Q: A phenylalanine sits among acidic residues in a loop of this bacterial DUF2185 domain-containing protein. What are the sequences of this target and its binder?

A: The target is: MADFDKHSHTPAFVCPHVFREERPVKLVSHADGDWQFLCGEIDHFEDGHVVGLAHLLERDPGLLVLADLATGWEAERDGVGATWRRLPCAPND

The starting antibody Fv is: VH: EVQLVQSGAEVKKPGESLKISCRGSGYKFRSSLVGWVRQMPGKGLEWMGIIAPSSSKARYSPSFQGQVTISADKSINTAYLQWSSLKASDTAMYYCARVKQDYSLRAKILDYWGQGTLVTVSS VL: DIQMTQSPSSLSASVGDRVTITCRASQSVSNNLNWYQQKPGKTPKLLIYAIDRLRSGVPSRFSGSGSGTDFTLTISSLQPEDFATYYCQQFNKYSLSSFGQGTKVEIK

Backbone model:
């Protein structure tokens, strides 16, 4: 809960497909204090976008269970409603 | 551990076809891109192009557009670089690299490299 | 198409020297400016990404700086193991990329 800043000022970085609402969020990365919400496929070469975290949570309240995802961790799921699998981010190594 | 293992060295004649491979392991292949880099003997690094293995979409440097084909088979975590007709000027070391994408930094980064595939094309 | 020009093409320096390598872009580039080290006969290694961020395990004597068109890699106190060729690389927002031509560093 405290790890998610639910105030409108928290940036959420999204891939183009999540931004355009073409695909659901299937991968969440919390690294270096930044939150990234991704479709889980890497088939987009353009830059992502910044949105308000609150807007993502309104679209998909299931993301709220990741509020305690510590920096250095990521989570993925097979689809909306599926269980999140948490694992350490690969370091920038 | 993250590894990219490339196919072995090739000795070819002008006009022959060739397909070299790059197999990724120790990471989620579909969550990273694969880039290809050429290094001609005694020369610097040259960007060839990038592929998204999940969709097989590729993007090429203008110098290499139409000269090579970049492809992938995500079911075996492998990317490919292919020539339909080799030239002597294709003699070079070819590297693949994992391209990590960080949306908050708006950065793409070649953080792990394959060992290289030496291609020698001589008449 | 963005050309990256490195200076100098080569240099020789003594252990302990401060070494500066510059990379100039033909037009303004974003935060996505990376530096790689390649030792003779070896594969390239990432040193620095996003202008000034050190990769984990890279010695703190390496640093990066710059913006716009002018970028610098600095080795604050050259060590014998720093003999290598260094390359800058940029990616643009369309995932087109280019490398500088390289700077060879030799230890006296």
């Amino acid at each position: 809960m405290a790890d998610f800043d639910k105030h409108s000022h928290t940036p959420a970085f999204v891939c183009p497909h999540v931004f355009r609402e073409e695909r659901p969020v299937k991968l969440v990365s919390h690294a270096d204090g930044d939150w990234q919400f991704l479709c889980g496929e890497i088939d987009h070469f353009e830059d992502g976008h910044v949105v308000g975290l609150a807007h993502l949570l309104e679209r998909d309240p299931g993301l709220l269970v990741l509020a305690d995802l510590a920096t250095g961790w990521e989570a993925e799921r097979d689809g909306v409603g599926a269980t999140w699998r948490r694992l350490p981010c690969a370091p920038n190594d | 551990e993250v590894q990219l293992v490339q196919s072995g060295a090739e000795v070819k004649k002008p006009g022959e076809s060739l397909k070299i491979s790059c197999r990724g392991s120790g990471y989620k292949f579909r969550s990273s891109l694969v880039g290809w880099v050429r290094q001609m003997p005694g020369k610097g690094l040259e960007w060839m192009g990038i592929i998204a293995p999940s969709s097989s979409k590729a993007r090429y440097s203008p110098s290499f557009q139409g000269q090579v084909t970049i492809s992938a088979d995500k079911s075996i975590n492998t990317a490919y670089l292919q020539w339909s007709s080799l030239k002597a000027s294709d003699t070079a070391m070819y590297y693949c690299a994992r391209v990590k994408q960080d949306y908050s930094l708006r950065a793409k980064i070649l953080d792990y490299w394959g060992q290289g595939t030496l291609v020698t094309v001589s008449s | 198409d963005i050309q990256m020009t490195q200076s100098p093409s080569s240099l020789s320096a003594s252990v302990g020297d401060r070494v500066t390598i510059t990379c100039r872009a033909s037009q303004s580039v974003s935060n996505n400016l990376n530096w790689y080290q390649q030792k003779p006969g070896k594969t390239p290694k990432l040193l620095i990404y996003a202008i000034d961020r050190l990769r984990s395990g890279v010695p703190s004597r390496f640093s990066g700086s710059g913006s716009g068109t002018d970028f610098t890699l600095t080795i604050s106190s050259l060590q014998p193991e720093d003999f290598a060729t260094y390359y800058c690389q940029q990616f643009n927002k369309y995932s087109l990329s280019s490398f500088g031509q390289g700077t060879k560093v030799e230890i006296k």

Numbering runs sequentially along each chain. Binder residues are marked heavy or light, and the rest are the target's. All structures and binding effects here are computed, not measured. The starting Fv has no reliable pose, and each trial edits the parent sequence, the best design so far.

Q: Verdict on heavy L33V, S55H and S104W?

A: Detrimental, by prediction. The edits span all three heavy CDRs, but neither version docks convincingly, so contacts offer no explanation.

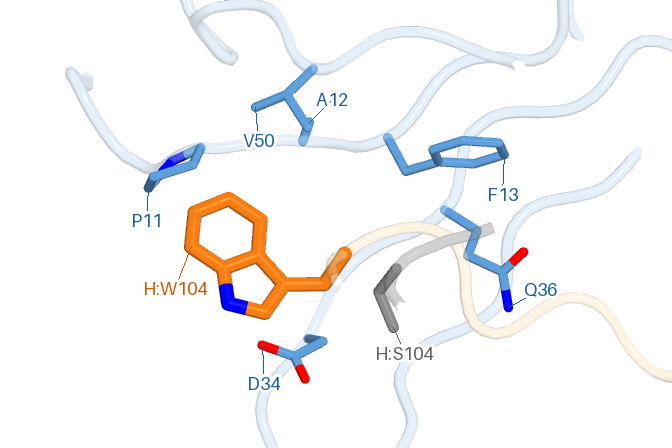
Heavy S104W near F13, D34 and Q36, with the old side chain gray, the new one orange and target residues blue. Here and below, any dashes link polar atoms that lie close in one sampled model; a bond that most other predictions lack is treated as absent in the text.

Q: How would binding shift with heavy R106N?

A: It would probably strengthen greatly, and the edit is kept. A confident pose emerges, with this CDR-H3 asparagine against D47 and hydrogen-bonded to the G48 backbone. A short, neutral amide seems to fit better than arginine, despite the nearby acid.

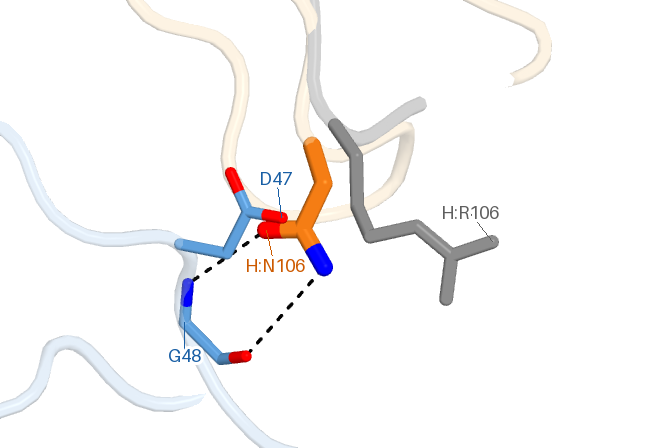
Heavy R106N beside D47 and G48.

Q: Up, down or flat after heavy L33M and Q101N?

A: Far down in the prediction, with no dependable pose. In the parent sequence, heavy L33 of CDR-H1 packs against I42 and F45, while heavy Q101 of CDR-H3 grazes I42 and E46. Either edit could be responsible.

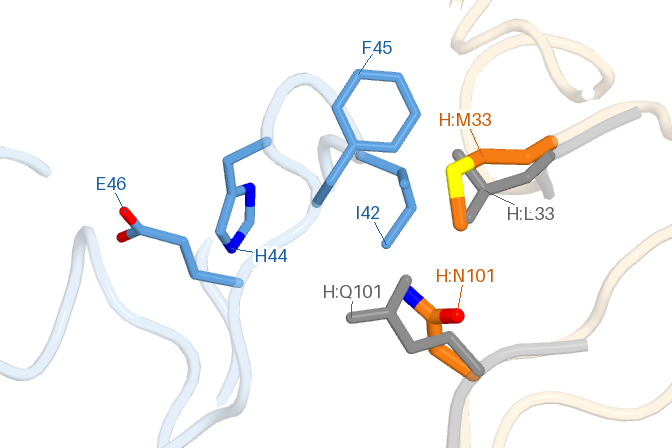
Heavy L33M and Q101N near I42, F45 and E46.

Q: Where do heavy A52I, heavy Y112W and light Y94F land relative to the parent sequence?

A: Below it, as modelled. Heavy I52 in CDR-H2 adds I42 and H44 to alanine's contacts with D43 and F45, and light F94 brushes F45. However, heavy W112 loses tyrosine's hydrogen bond to the D93 backbone, and heavy R30 and S54 lose theirs to I42 and E41. New bonds elsewhere apparently fail to compensate.

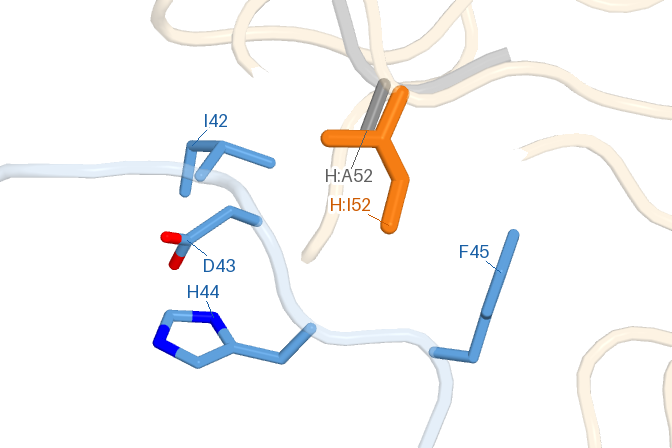
Heavy A52I beside I42, D43, H44 and F45.

Q: Verdict on heavy S31Y, heavy I51Q and light S95Q?

A: Predicted to be detrimental. The CDR-H1 tyrosine reaches L27 and G40 and hydrogen-bonds to E76, while both glutamines preserve existing contacts with F45. Heavy S54 lets go of E41 and D43, which may outweigh the gains.

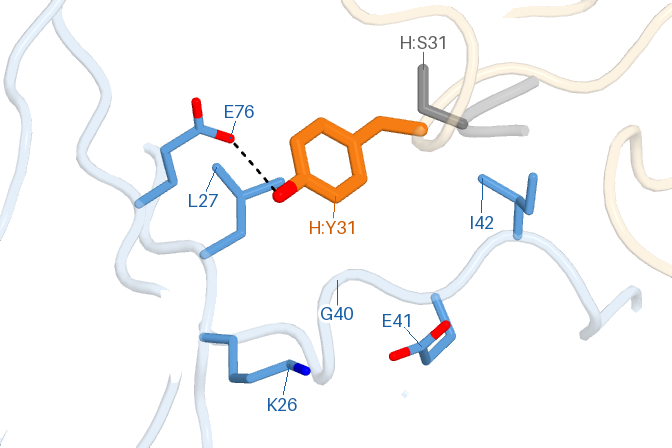
Heavy S31Y near L27, G40 and E76.

Q: How would binding respond to heavy I50V, K100Q and Y103K?

A: It would likely weaken. Heavy V50 still meets F45, but heavy Q100 drops lysine's hydrogen bond to N92. Heavy Y103 in CDR-H3 lies against C15, L38, D47 and G48; its replacement keeps L38 but turns toward L27, S29 and a salt bridge with E74 as the pose shifts. The ring may help hold the binder in place.

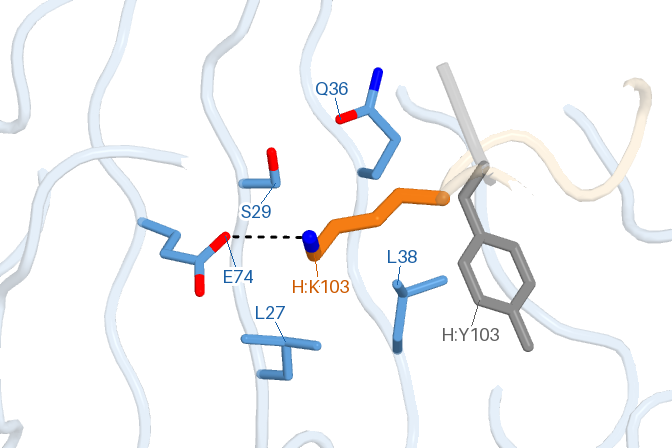
Heavy Y103K near L27, L38 and E74, with the old binder laid onto the new pose.

Q: Up, down or flat with heavy D102I, heavy N106K and light L96P?

A: Sharply down, the prediction says, and the docking becomes uncertain. Isoleucine cannot reproduce heavy D102's side-chain hydrogen bonding at Q36, and lysine replaces the asparagine that bonds to G48. Light L96 has no steady contact, though proline could distort CDR-L3.

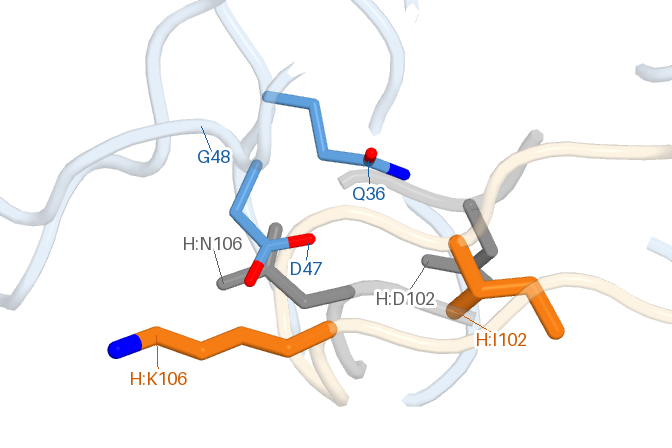
Heavy N106K and D102I near Q36, D47 and G48.

Q: Where does the variant with heavy L33M and light S95A land?

A: Far above the parent sequence in predicted binding, so both edits stay. Methionine keeps leucine's contacts with I42 and F45, and heavy A52 now meets I42. The CDR-L3 alanine gives up a hydrogen bond to the F45 backbone but still packs there. A snugger nonpolar fit is plausible, though neither edit is isolated. The result also casts suspicion on heavy Q101N in the earlier pairing.

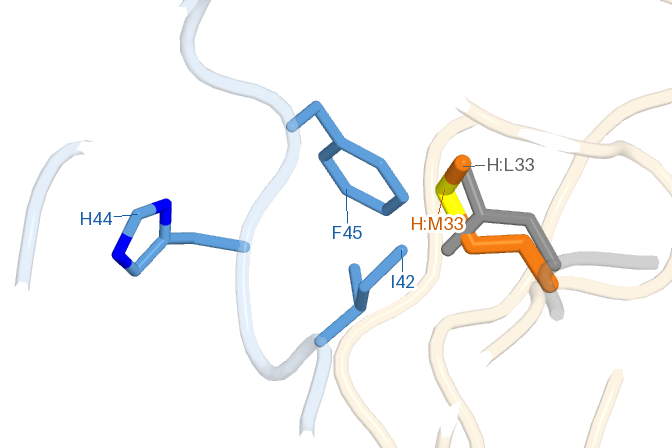
Heavy L33M beside I42 and F45.

Q: Verdict on heavy R30S, heavy Y103S and light K93Y?

A: Strongly detrimental by computation, leaving no trustworthy pose. The serines remove heavy R30's salt bridge with E41 and heavy Y103's broad packing around C15, P16 and L38. Light K93 only skims F45 and D47, so the heavy edits are likelier causes.

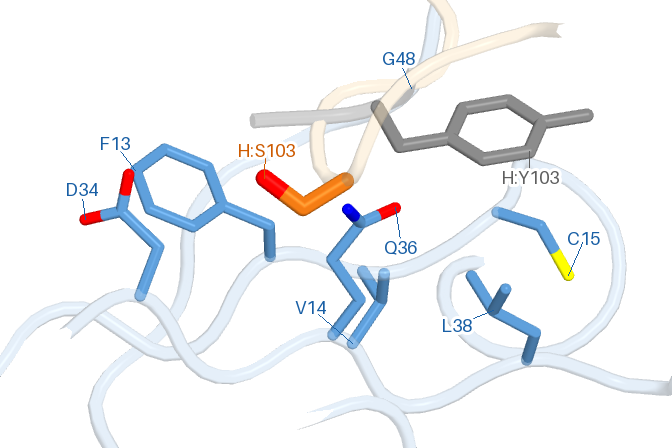
Heavy Y103S near C15, Q36 and L38, with the variant laid onto the earlier pose.

Q: What would heavy S54F do to binding?

A: Probably weaken it greatly. This CDR-H2 serine hydrogen-bonds to E41 and touches D43. Phenylalanine contacts both but offers no hydrogen bond, and a bulky nonpolar ring presumably suits these acids poorly.

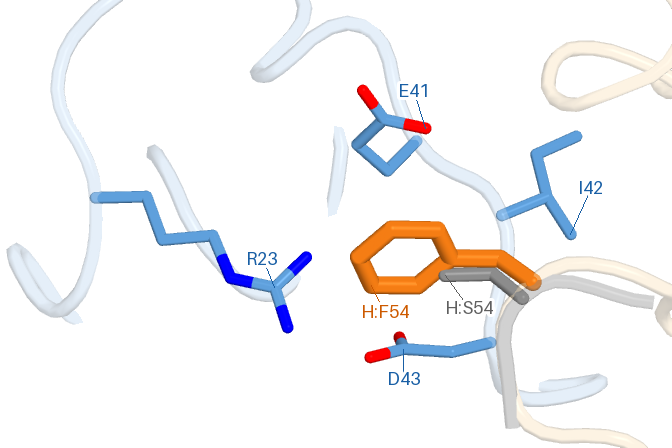
Heavy S54F beside E41 and D43.

Q: Up, down or flat after heavy K100P and N106R?

A: Steeply down, as computed. Proline loses a faint contact with N92, and the restored arginine rests on F13, abandoning D47 and G48. Heavy R30 also releases its bonds to E41 and I42, despite new salt bridges elsewhere. This fits a preference for asparagine, though proline may contribute.

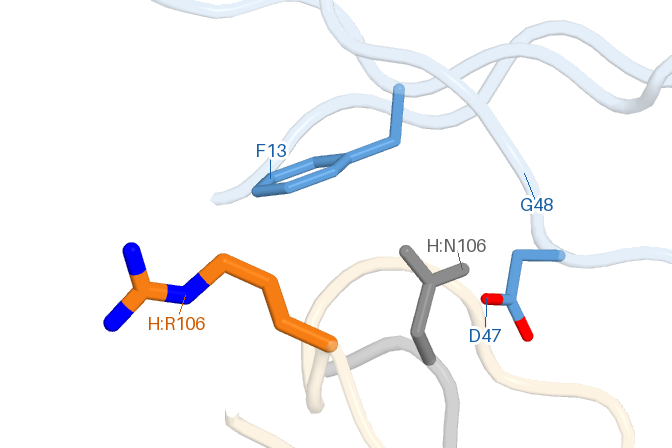
Heavy N106R near F13, D47 and G48.

Q: Where do heavy R59K, S104Y and Y112D leave the design?

A: Far below the parent sequence in the prediction, without a settled pose. Heavy R59 normally packs against F45, heavy S104 nestles against F13, D34 and Q36, and heavy Y112 grazes P91. Tyrosine may overfill the serine's space, but the effects cannot be separated.

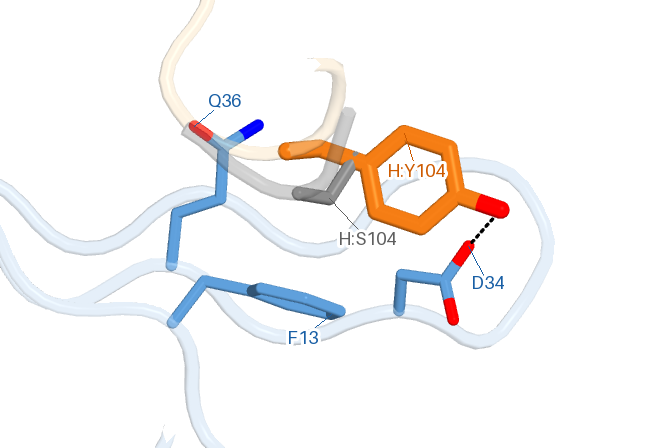
Heavy S104Y near F13, D34 and Q36.

Q: Verdict on heavy S31Y, heavy K57R and light Y49V?

A: Predicted to be very detrimental, with no credible pose. Heavy K57 lies against F45, whereas heavy S31 and the framework's light Y49 hardly reach the target. Those contacts leave so large a drop unexplained.

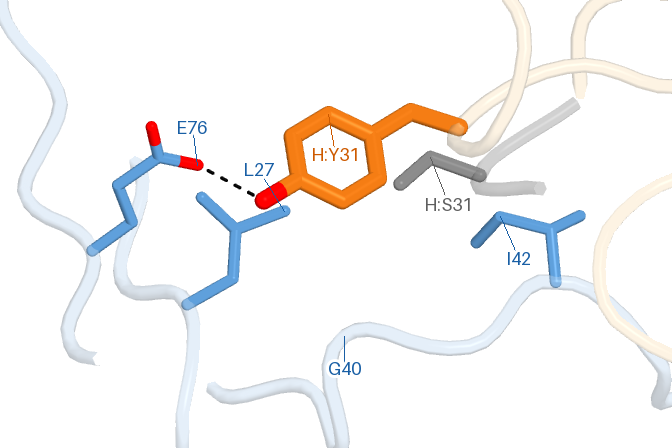
Heavy S31Y near G40, I42 and E76.

Q: How would binding shift with heavy R30Q and A52W?

A: It would likely fall a long way, and the pose becomes unreliable. Glutamine lacks the charge for a salt bridge with E41, and tryptophan may be too large for alanine's place against I42, D43 and F45.

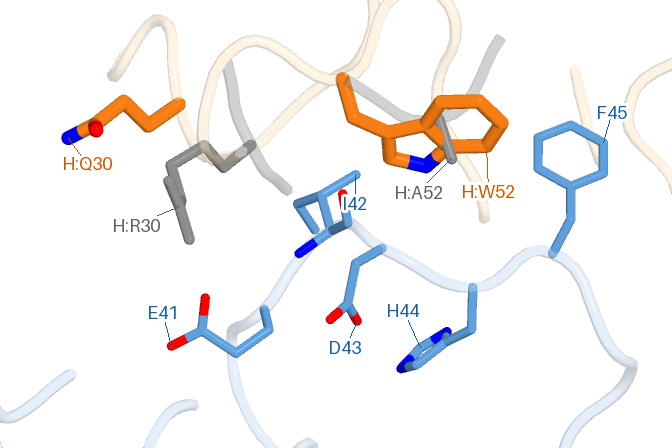
Heavy A52W and R30Q near E41, I42, D43 and F45.

Q: Up, down or flat with heavy A52I alone?

A: Flat, by prediction, so the parent sequence stands. Isoleucine adds contact with H44, but heavy K57 leaves F45. Heavy S54 trades its contacts with E41 and D43 for a hydrogen bond to the I42 backbone. Gains and losses seem to cancel.

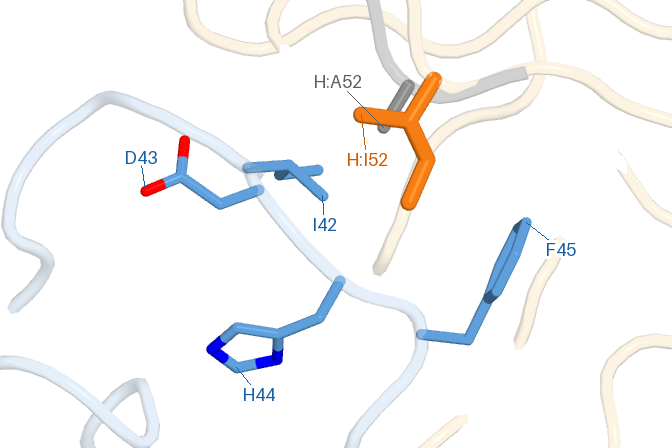
Heavy A52I against I42, D43, H44 and F45.

Q: Where does heavy A52I land when joined by heavy A58D and light Y49W?

A: Above the parent sequence, as modelled, and all three are kept. Isoleucine again adds H44. Heavy D58 in CDR-H2 skims F45 just as alanine does, and light W49 brushes D32 instead of N92. Since isoleucine alone is neutral, the gain probably involves the other edits, but their faint contacts don't explain it.

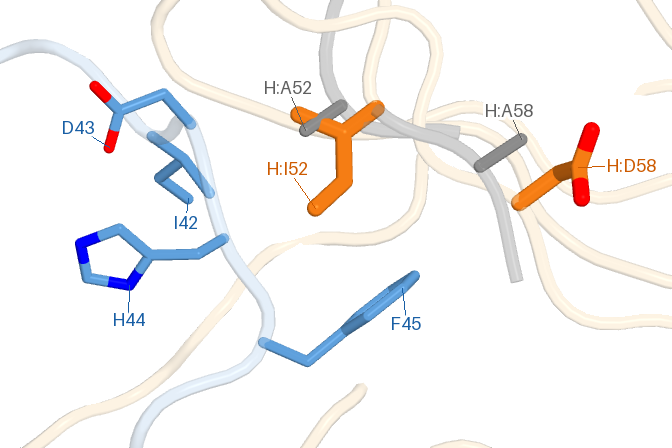
Heavy A52I and A58D near I42, D43, H44 and F45.

Q: Which design is best overall?

A: That last one, with a confident interface and far better predicted binding than the start. It carries heavy L33M, A52I, A58D and R106N, plus light Y49W and S95A.

Its sequence is: VH: EVQLVQSGAEVKKPGESLKISCRGSGYKFRSSMVGWVRQMPGKGLEWMGIIIPSSSKDRYSPSFQGQVTISADKSINTAYLQWSSLKASDTAMYYCARVKQDYSLNAKILDYWGQGTLVTVSS VL: DIQMTQSPSSLSASVGDRVTITCRASQSVSNNLNWYQQKPGKTPKLLIWAIDRLRSGVPSRFSGSGSGTDFTLTISSLQPEDFATYYCQQFNKYALSSFGQGTKVEIK

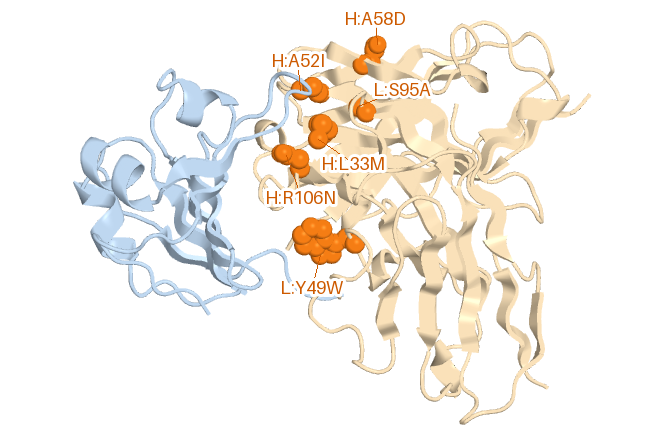
The final complex, with the target pale blue, the binder pale orange and side chains that differ from the start as orange spheres.

Q: What does this target want from a binder?

A: The predictions favor a largely nonpolar cradle for I42 and F45, formed by heavy M33, I50 and I52 with light A95, and flanked by heavy R59 and Q101. Heavy position 52 accepts alanine or isoleucine. Along that loop's acidic edge, they favor small polar residues, heavy S54 and S55, with heavy R30 beside E41.

In CDR-H3, they favor a short amide at heavy 106 to bond with the G48 backbone, an aromatic ring at heavy 103 against C15, P16 and L38, aspartate at heavy 102 for Q36, and a small residue at heavy 104. At the rim, heavy K28 and light K45 pair with E76 and D93.

The clearest things to avoid are arginine at heavy 106 and phenylalanine at heavy 54. Large aromatics at heavy 31, 52 or 104, and replacements for heavy R30 or Y103, also fare poorly, though only in combination with other edits. Added positive charge or extra contacts alone do not ensure better predicted binding to this acidic surface.